Designing a nanobody against a fibronectin type-III domain-containing protein

The target, a fibronectin type-III domain-containing protein from Clupeocephala (possibly a single domain of it): LLFSTTEFLFTPRGPQMFPCLTYLERNIRVDCEFPATYELPGPYCEYRQDGRLVGSTYPNAVTYVSIEDRRRSNVSLVSPTLCRLTWSPLADEKPFTYTCRVHQGNSWKENSMAVHHSEWSSLKTVRHGFCHW

The starting nanobody, numbered sequentially rather than by an antibody scheme: EVQLVESGGGLVQTGDSLRLSCAASGSISTLATMAWFRQAPGKQRELVARVLGDGTANYADFAKVRFTISRDTAKQTVYLQMSSLRPEDTAVYYCAVRDQRGEYWGQGTQVTVSS

Structure prediction before any mutation:
Amino acid sequence: LLFSTTEFLFTPRGPQMFPCLTYLERNIRVDCEFPATYELPGPYCEYRQDGRLVGSTYPNAVTYVSIEDRRRSNVSLVSPTLCRLTWSPLADEKPFTYTCRVHQGNSWKENSMAVHHSEWSSLKTVRHGFCHW
Amino acid sequence: EVQLVESGGGLVQTGDSLRLSCAASGSISTLATMAWFRQAPGKQRELVARVLGDGTANYADFAKVRFTISRDTAKQTVYLQMSSLRPEDTAVYYCAVRDQRGEYWGQGTQVTVSS
């Protein structure tokens, strides 16, 4: 049952997620980086917090996002391999599990990550640094 | 502990080529993204190019034609081949690596292109 290591190396588990804190606004940024397949249509990205859709790059997807969430989120395709969510957290807002789903062609892959919002004055341990990419 | 060491910068003339190299000491994930950024005096740091673990490359618009990023995964090394250099390419060029464990930056290498 041993397959070659090349299958393991070329079968990505899903997009890689990189959370960080924007310096001035202190917004949560979640980068979602993925290998391009070059299959059409796409790429399209969707972001969820604990299952709730908060943003998407699909045309007309905004109608499925609450007005409150629309004011607090920005989702874009930064490059052919990178989607970016910027989320404006409320003070003392609980952490969410963020899910990034990327559609390319007729398929999709996703990844999820708990992102702890820690203000610089909080005693909770810092889990994520400021954005540099 | 990952450290990144850039090399290959220097003073060249307009139209010249340069090849930058960046080697990681310590183990990085084969899925890591490696990238080059640059910063000219008084300007914000900007992406030049990135290469994902599978070899997919993305370029800034100014770099698409004249620069090529590549990597040697076995050597944990990323390269930036720069051609047809112009004075506006003058900057400190930084190597960066990002994976699930964190991000790492080199100290930078100066590229100066004289007219």

All structures and effects on binding here are a computer model's educated guesses, not measurements.

Should L52T be avoided? Yes, predicted binding drops. In the binder's CDR2, both leucine and threonine rest against target E33 and T81, and the variant even adds contacts elsewhere, with target P35 and W133. The contacts do not explain the loss, though the larger, greasier leucine may fill the space better. The starting design remains the incumbent, the best so far.

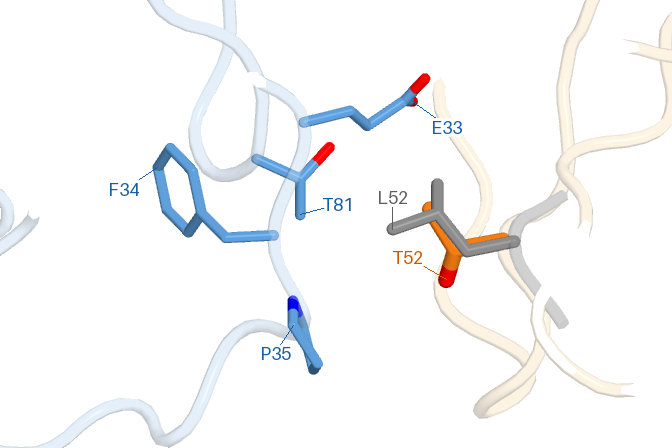
L52T beside target E33, F34, P35 and T81, with the old side chain gray, the new one orange and target residues blue. In every panel, a dashed line is a polar contact in that particular model; the text follows the consensus of the predictions, so the two can differ.

Is R50Y+E103Q expected to increase affinity? No, a large decrease is expected, and the model cannot place the variant reliably. Binder R50, in CDR2, forms a salt bridge with target E33 and a hydrogen bond to S79, while binder E103, in CDR3, hydrogen-bonds to target H132. Both mutations remove a charge, and either could be responsible.

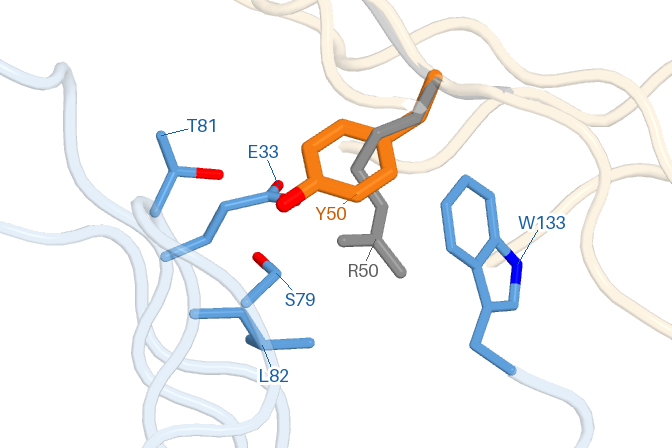
R50Y laid onto the incumbent's pose, near target E33, S79 and T81.

Would ordering T33V+Q100S give a better binder? No, a far worse one is predicted, with no dependable binding pose. Binder T33, in CDR1, lies against target W133 and hydrogen-bonds to target E33. Valine has a similar shape but lacks the hydroxyl. That is the likelier cause, since binder Q100 only grazes target Q16 and F18, but the mutations are not tested separately.

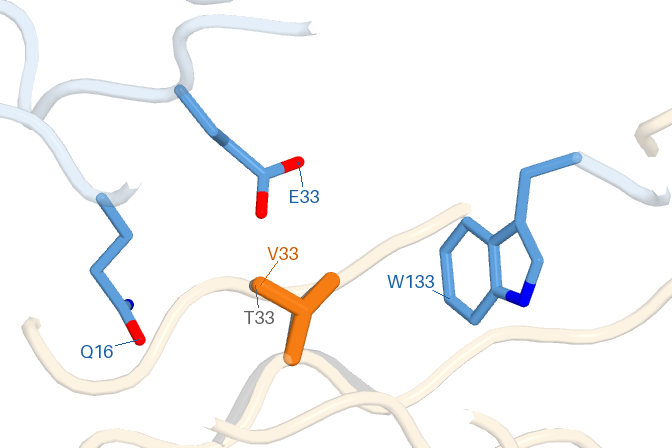
T33V laid onto the incumbent's pose, near target Q16, E33 and W133.

Does R50P+D54L+T56V+D99T help or hurt? It hurts badly in the prediction, leaving the pose uncertain. Binder D54, T56 and D99 make only glancing contacts. Proline at binder position 50 cannot form the salt bridge to target E33 and may distort the backbone, making it the leading suspect.

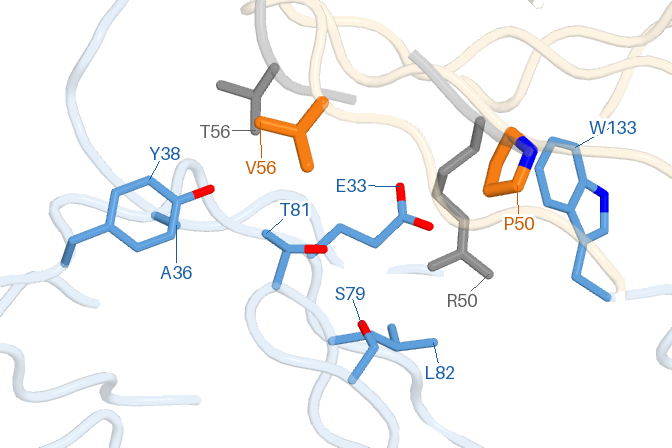
R50P and T56V near target E33, Y38, S79 and T81.

What does T56V+R98M do to binding? Modelled binding becomes much weaker, and no reliable complex emerges. Binder R98, in CDR3, lies against target F18 and W133 and forms a salt bridge with D31. Methionine offers a long nonpolar chain but no charge, which plausibly matters more than the change at the lightly engaged binder T56.

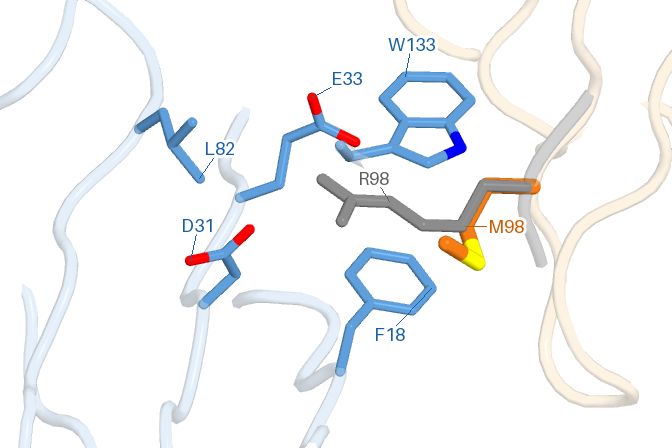
R98M laid onto the incumbent's pose, near target F18, D31 and W133.

Should R50K be avoided? No, it boosts predicted binding, and the variant becomes the incumbent. Lysine keeps the salt bridge with target E33 while giving up the hydrogen bond to S79. Together with the tyrosine and proline variants, this suggests that the positive charge is what counts, although the contacts do not show why lysine beats arginine.

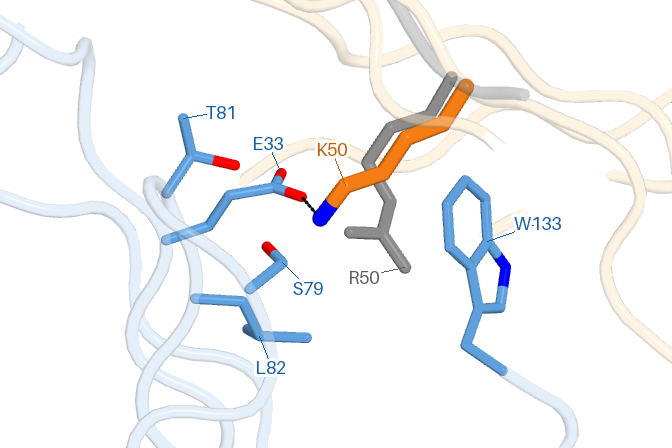
R50K near target E33, S79 and T81.

Is D99R+Q100E expected to raise affinity? No, a steep fall is expected, with no convincing pose. In the incumbent, binder D99 brushes target Q16 and F18, and binder Q100 rests on Q16. Such modest contacts explain little, but reversing one charge and adding another might reshape CDR3 next to binder R98.

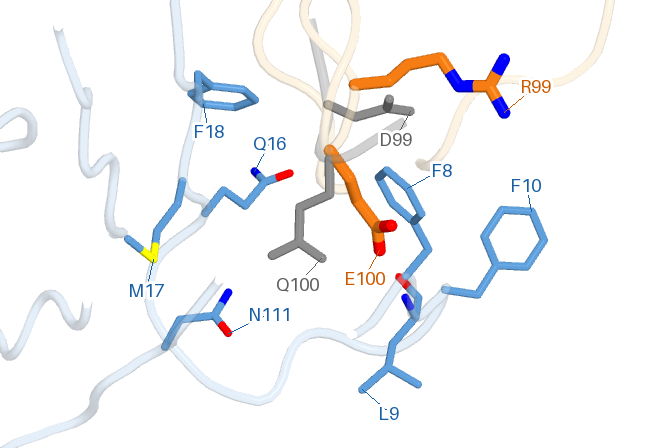
D99R and Q100E laid onto the incumbent's pose, near target F10, Q16 and F18.

Would T33R+A35P+D54E+A96L be a better binder to order? No, it is predicted to be far worse, and its placement is unresolved. Binder T33, A35 and A96 all sit against target W133, while binder D54 touches target P35. Arginine and leucine may crowd the tryptophan, and proline may disturb the binder's fold, but no single mutation can be blamed.

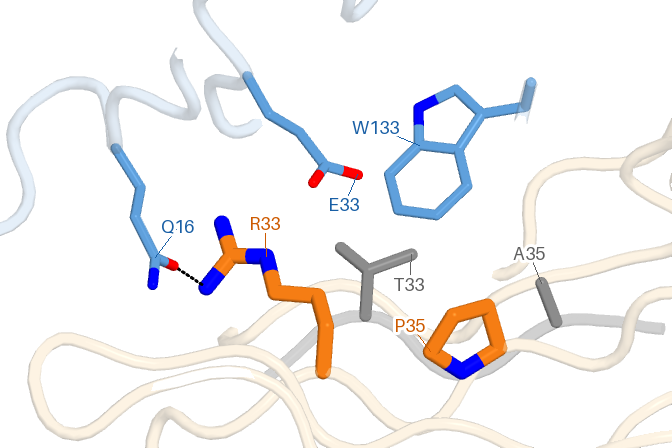
T33R and A35P near target Q16, E33 and W133.

Does L52T+T56L+D99R+E103Q help or hurt? It hurts severely, according to a model that finds no trustworthy pose. L52T is already unfavorable alone, and E103Q alters a side chain that hydrogen-bonds to target H132 and W133 in the incumbent. D99R again reverses a CDR3 charge, while T56L changes a marginal contact. Several penalties may be adding up.

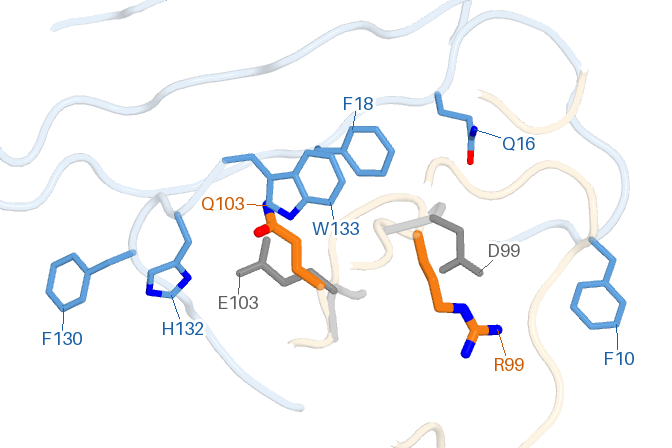
D99R and E103Q laid onto the incumbent's pose, near target F18, H132 and W133.

What consequence does S29A+L52D have? Predicted binding becomes much weaker, with no settled pose. Binder S29 has no consistent contact, so suspicion falls on L52D, which would put a negative charge against the target's negative E33. As with threonine, a smaller polar residue seems a poor substitute for this leucine.

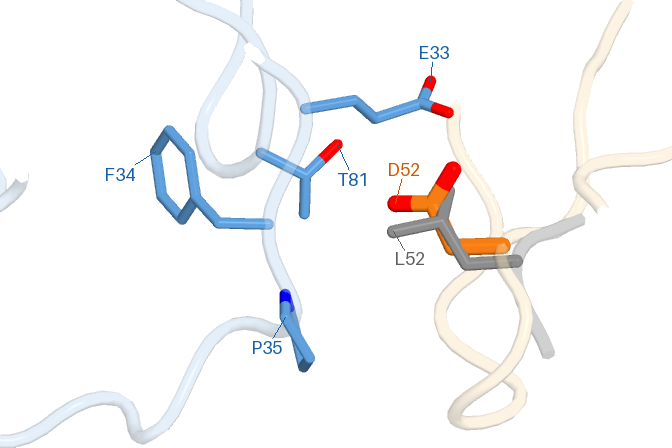
L52D laid onto the incumbent's pose, near target E33, F34, P35 and T81.

Should L31T+T56Q+N58M+V97A be avoided? No, computed binding improves, and this variant is the new incumbent. Where threonine only skimmed target Y38 and T81, the longer binder Q56 lies along target P35 and A36 and hydrogen-bonds to the A36 backbone. Binder M58 trades asparagine's hydrogen bonds to target S79 and T81 for close contact with P80 and T81. Binder T31 keeps a backbone hydrogen bond to target Q16 and touches P12, while binder position 97 stays peripheral.

Nearby, binder K50 gains a hydrogen bond to target T81, and binder L52 exchanges its T81 contact for target F34 and P35. A closer fit of CDR2 probably helps, though the credit belongs to the whole set.

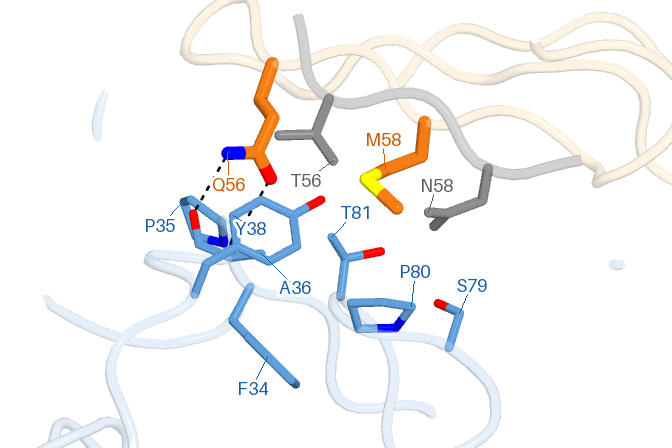
T56Q and N58M near target P35, A36, P80 and T81.

Is R98A+R101F expected to increase affinity? No, a large decrease is expected, and the pose becomes unreliable. Binder R98 now forms salt bridges with both target D31 and E33 while lying against F18 and W133, all beyond alanine's reach. Binder R101 has no lasting contact, so R98A is the more probable cause.

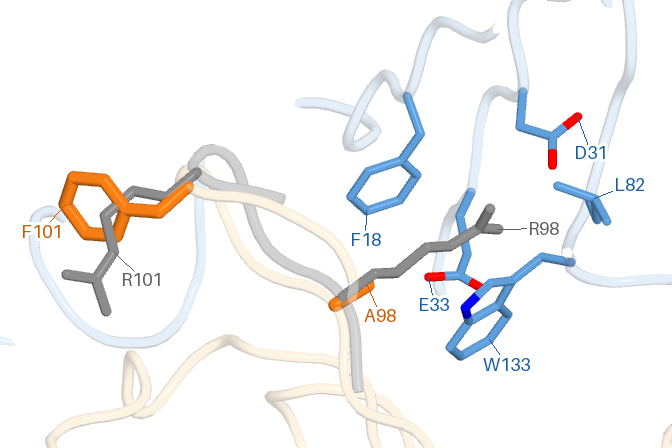
R98A and R101F laid onto the incumbent's pose, near target F18, D31, E33 and W133.

Would ordering D54S+D99E give a better binder? Yes, a better one is predicted, and it takes over as the incumbent. Binder S54 touches target P35 as aspartate did, and binder E99 still only grazes target F18. The contacts do not account for the gain, though an uncharged residue may be easier to seat against a proline.

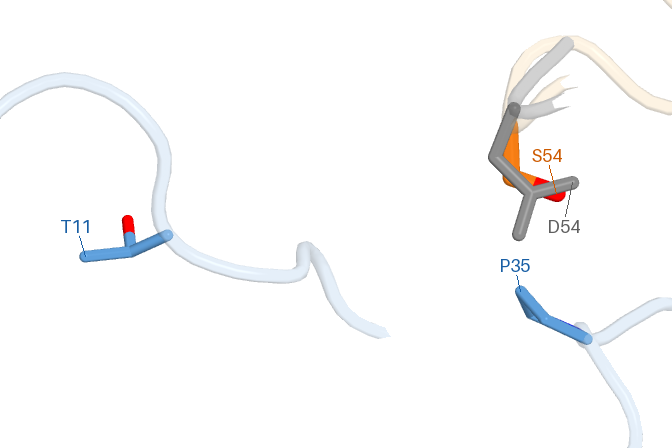
D54S near target T11 and P35.

Does Q56M help or hurt? It hurts predicted binding greatly. Methionine still lies against target P35 and A36 and adds Y38, but it loses glutamine's hydrogen bond to the A36 backbone. Since this is the only mutation, the result suggests that extra nonpolar contact cannot replace the amide here.

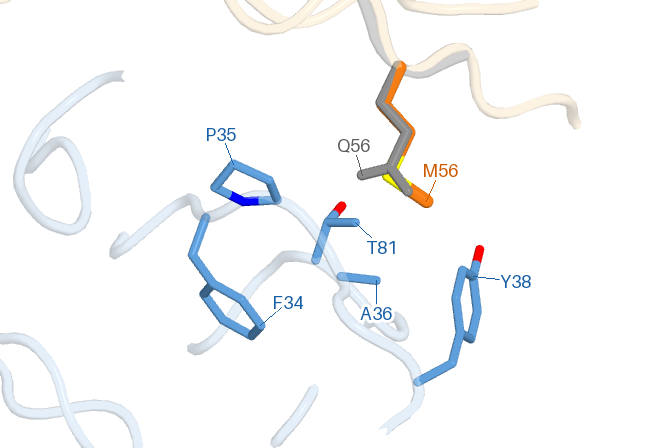
Q56M near target P35, A36 and Y38.

What does T31N+Q56T+M58N+E99D mean for binding? It becomes weaker in the model. Three of these mutations restore starting residues. Binder T56 loses the hydrogen bond to target A36, binder N58 only skims target S79, P80 and T81, and binder L52 slips from target P35 back to T81. Binder N31 keeps the backbone bond to target Q16, and binder position 99 stays marginal, so the looser CDR2 is the likely cause. The loss is milder than with Q56M, so the missing hydrogen bond may not be that mutation's only problem.

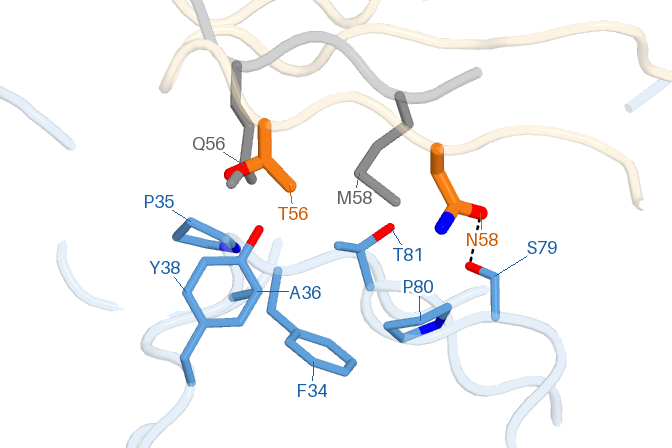
Q56T and M58N near target A36, S79, P80 and T81.

Should A35T+S54K+R98K+E103D be avoided? Yes, predicted binding drops sharply, with no credible pose. A35T adds bulk against target W133, and S54K puts a long charged chain by target P35. R98K and E103D keep their charges but shorten the reach toward target D31 and E33, and toward H132 and W133, respectively. Charge alone may not suffice, but the causes cannot be separated.

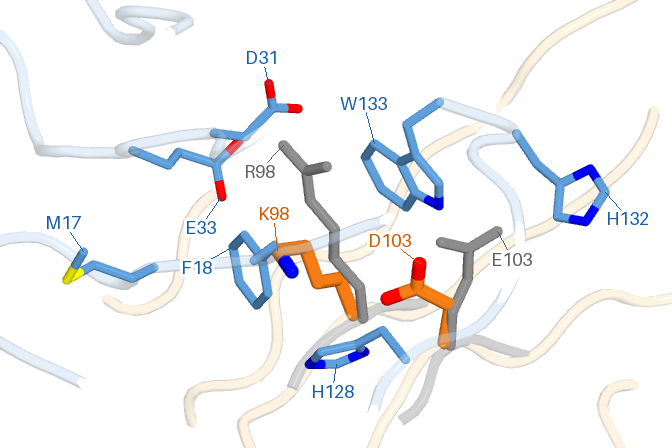
R98K and E103D laid onto the incumbent's pose, near target D31, E33, H132 and W133.

Is A96R expected to improve affinity? No, a large decrease is expected, and the model cannot position the variant with any certainty. Binder A96 sits directly against target W133. Arginine probably takes up the room the tryptophan needs, which also fits the earlier variant containing A96L.

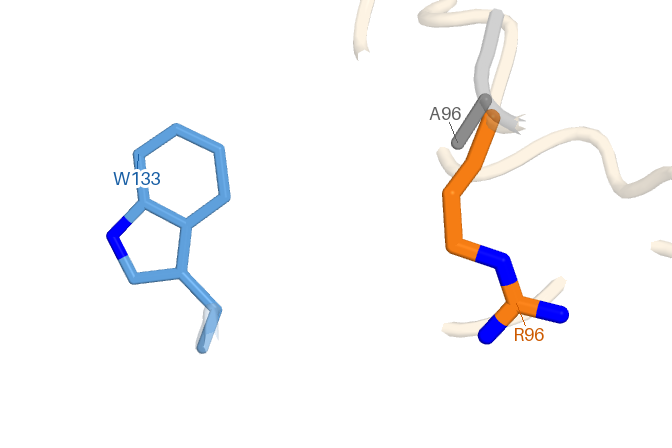
A96R near target W133.

Would E103Y be a better binder to order? No, a worse one is predicted. Tyrosine rests against target H132 and W133 just as glutamate does, so the contacts leave the loss unexplained. Glutamate's combination of length and charge may suit this site, as variants with glutamine or aspartate also fare poorly, albeit alongside other mutations.

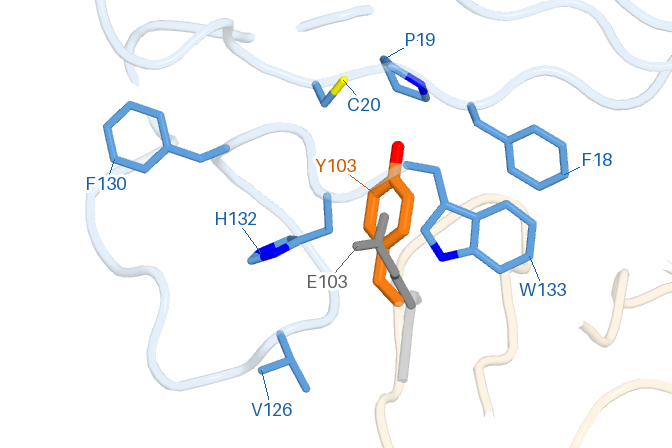
E103Y near target F18, H132 and W133.

The best design carries L31T+R50K+D54S+T56Q+N58M+V97A+D99E. It is predicted to bind far better than the start, with a confidently modelled interface.

Its sequence: EVQLVESGGGLVQTGDSLRLSCAASGSISTTATMAWFRQAPGKQRELVAKVLGSGQAMYADFAKVRFTISRDTAKQTVYLQMSSLRPEDTAVYYCAAREQRGEYWGQGTQVTVSS

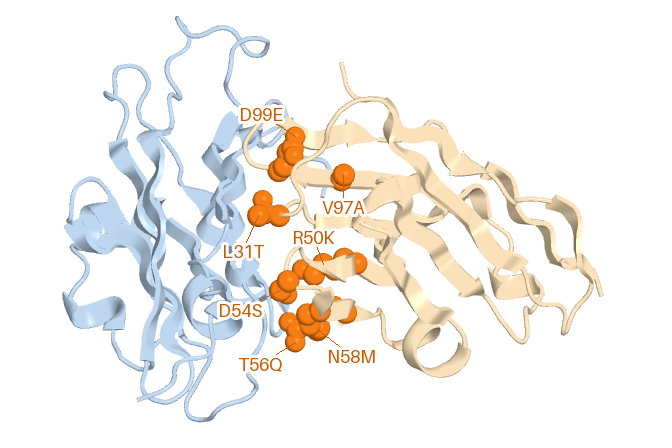
The final complex, with the target pale blue, the binder pale orange and side chains that differ from the start as orange spheres.

The predictions favor a binder that leaves room for target W133, with small A35 and A96 alongside framework F37 and W105, and with E103 next to target H132. The target's acidic strand residues call for positive partners: binder K50 for E33, and binder R98 for both D31 and E33, with binder T33 adding a hydrogen bond to E33. Along target F34 to A36, the model prefers nonpolar L52, small S54 and a Q56 amide that reaches the target backbone. Binder M58 covers target P80 and T81, and the backbone of binder T31 meets target Q16.

The predictions argue against bulk beside target W133, an acid at binder position 52, methionine at 56, and loss of the positive charge at 50 or 98. They also disfavor arginine at binder position 99 and replacing binder E103, although many of these warnings rest on variants with several mutations.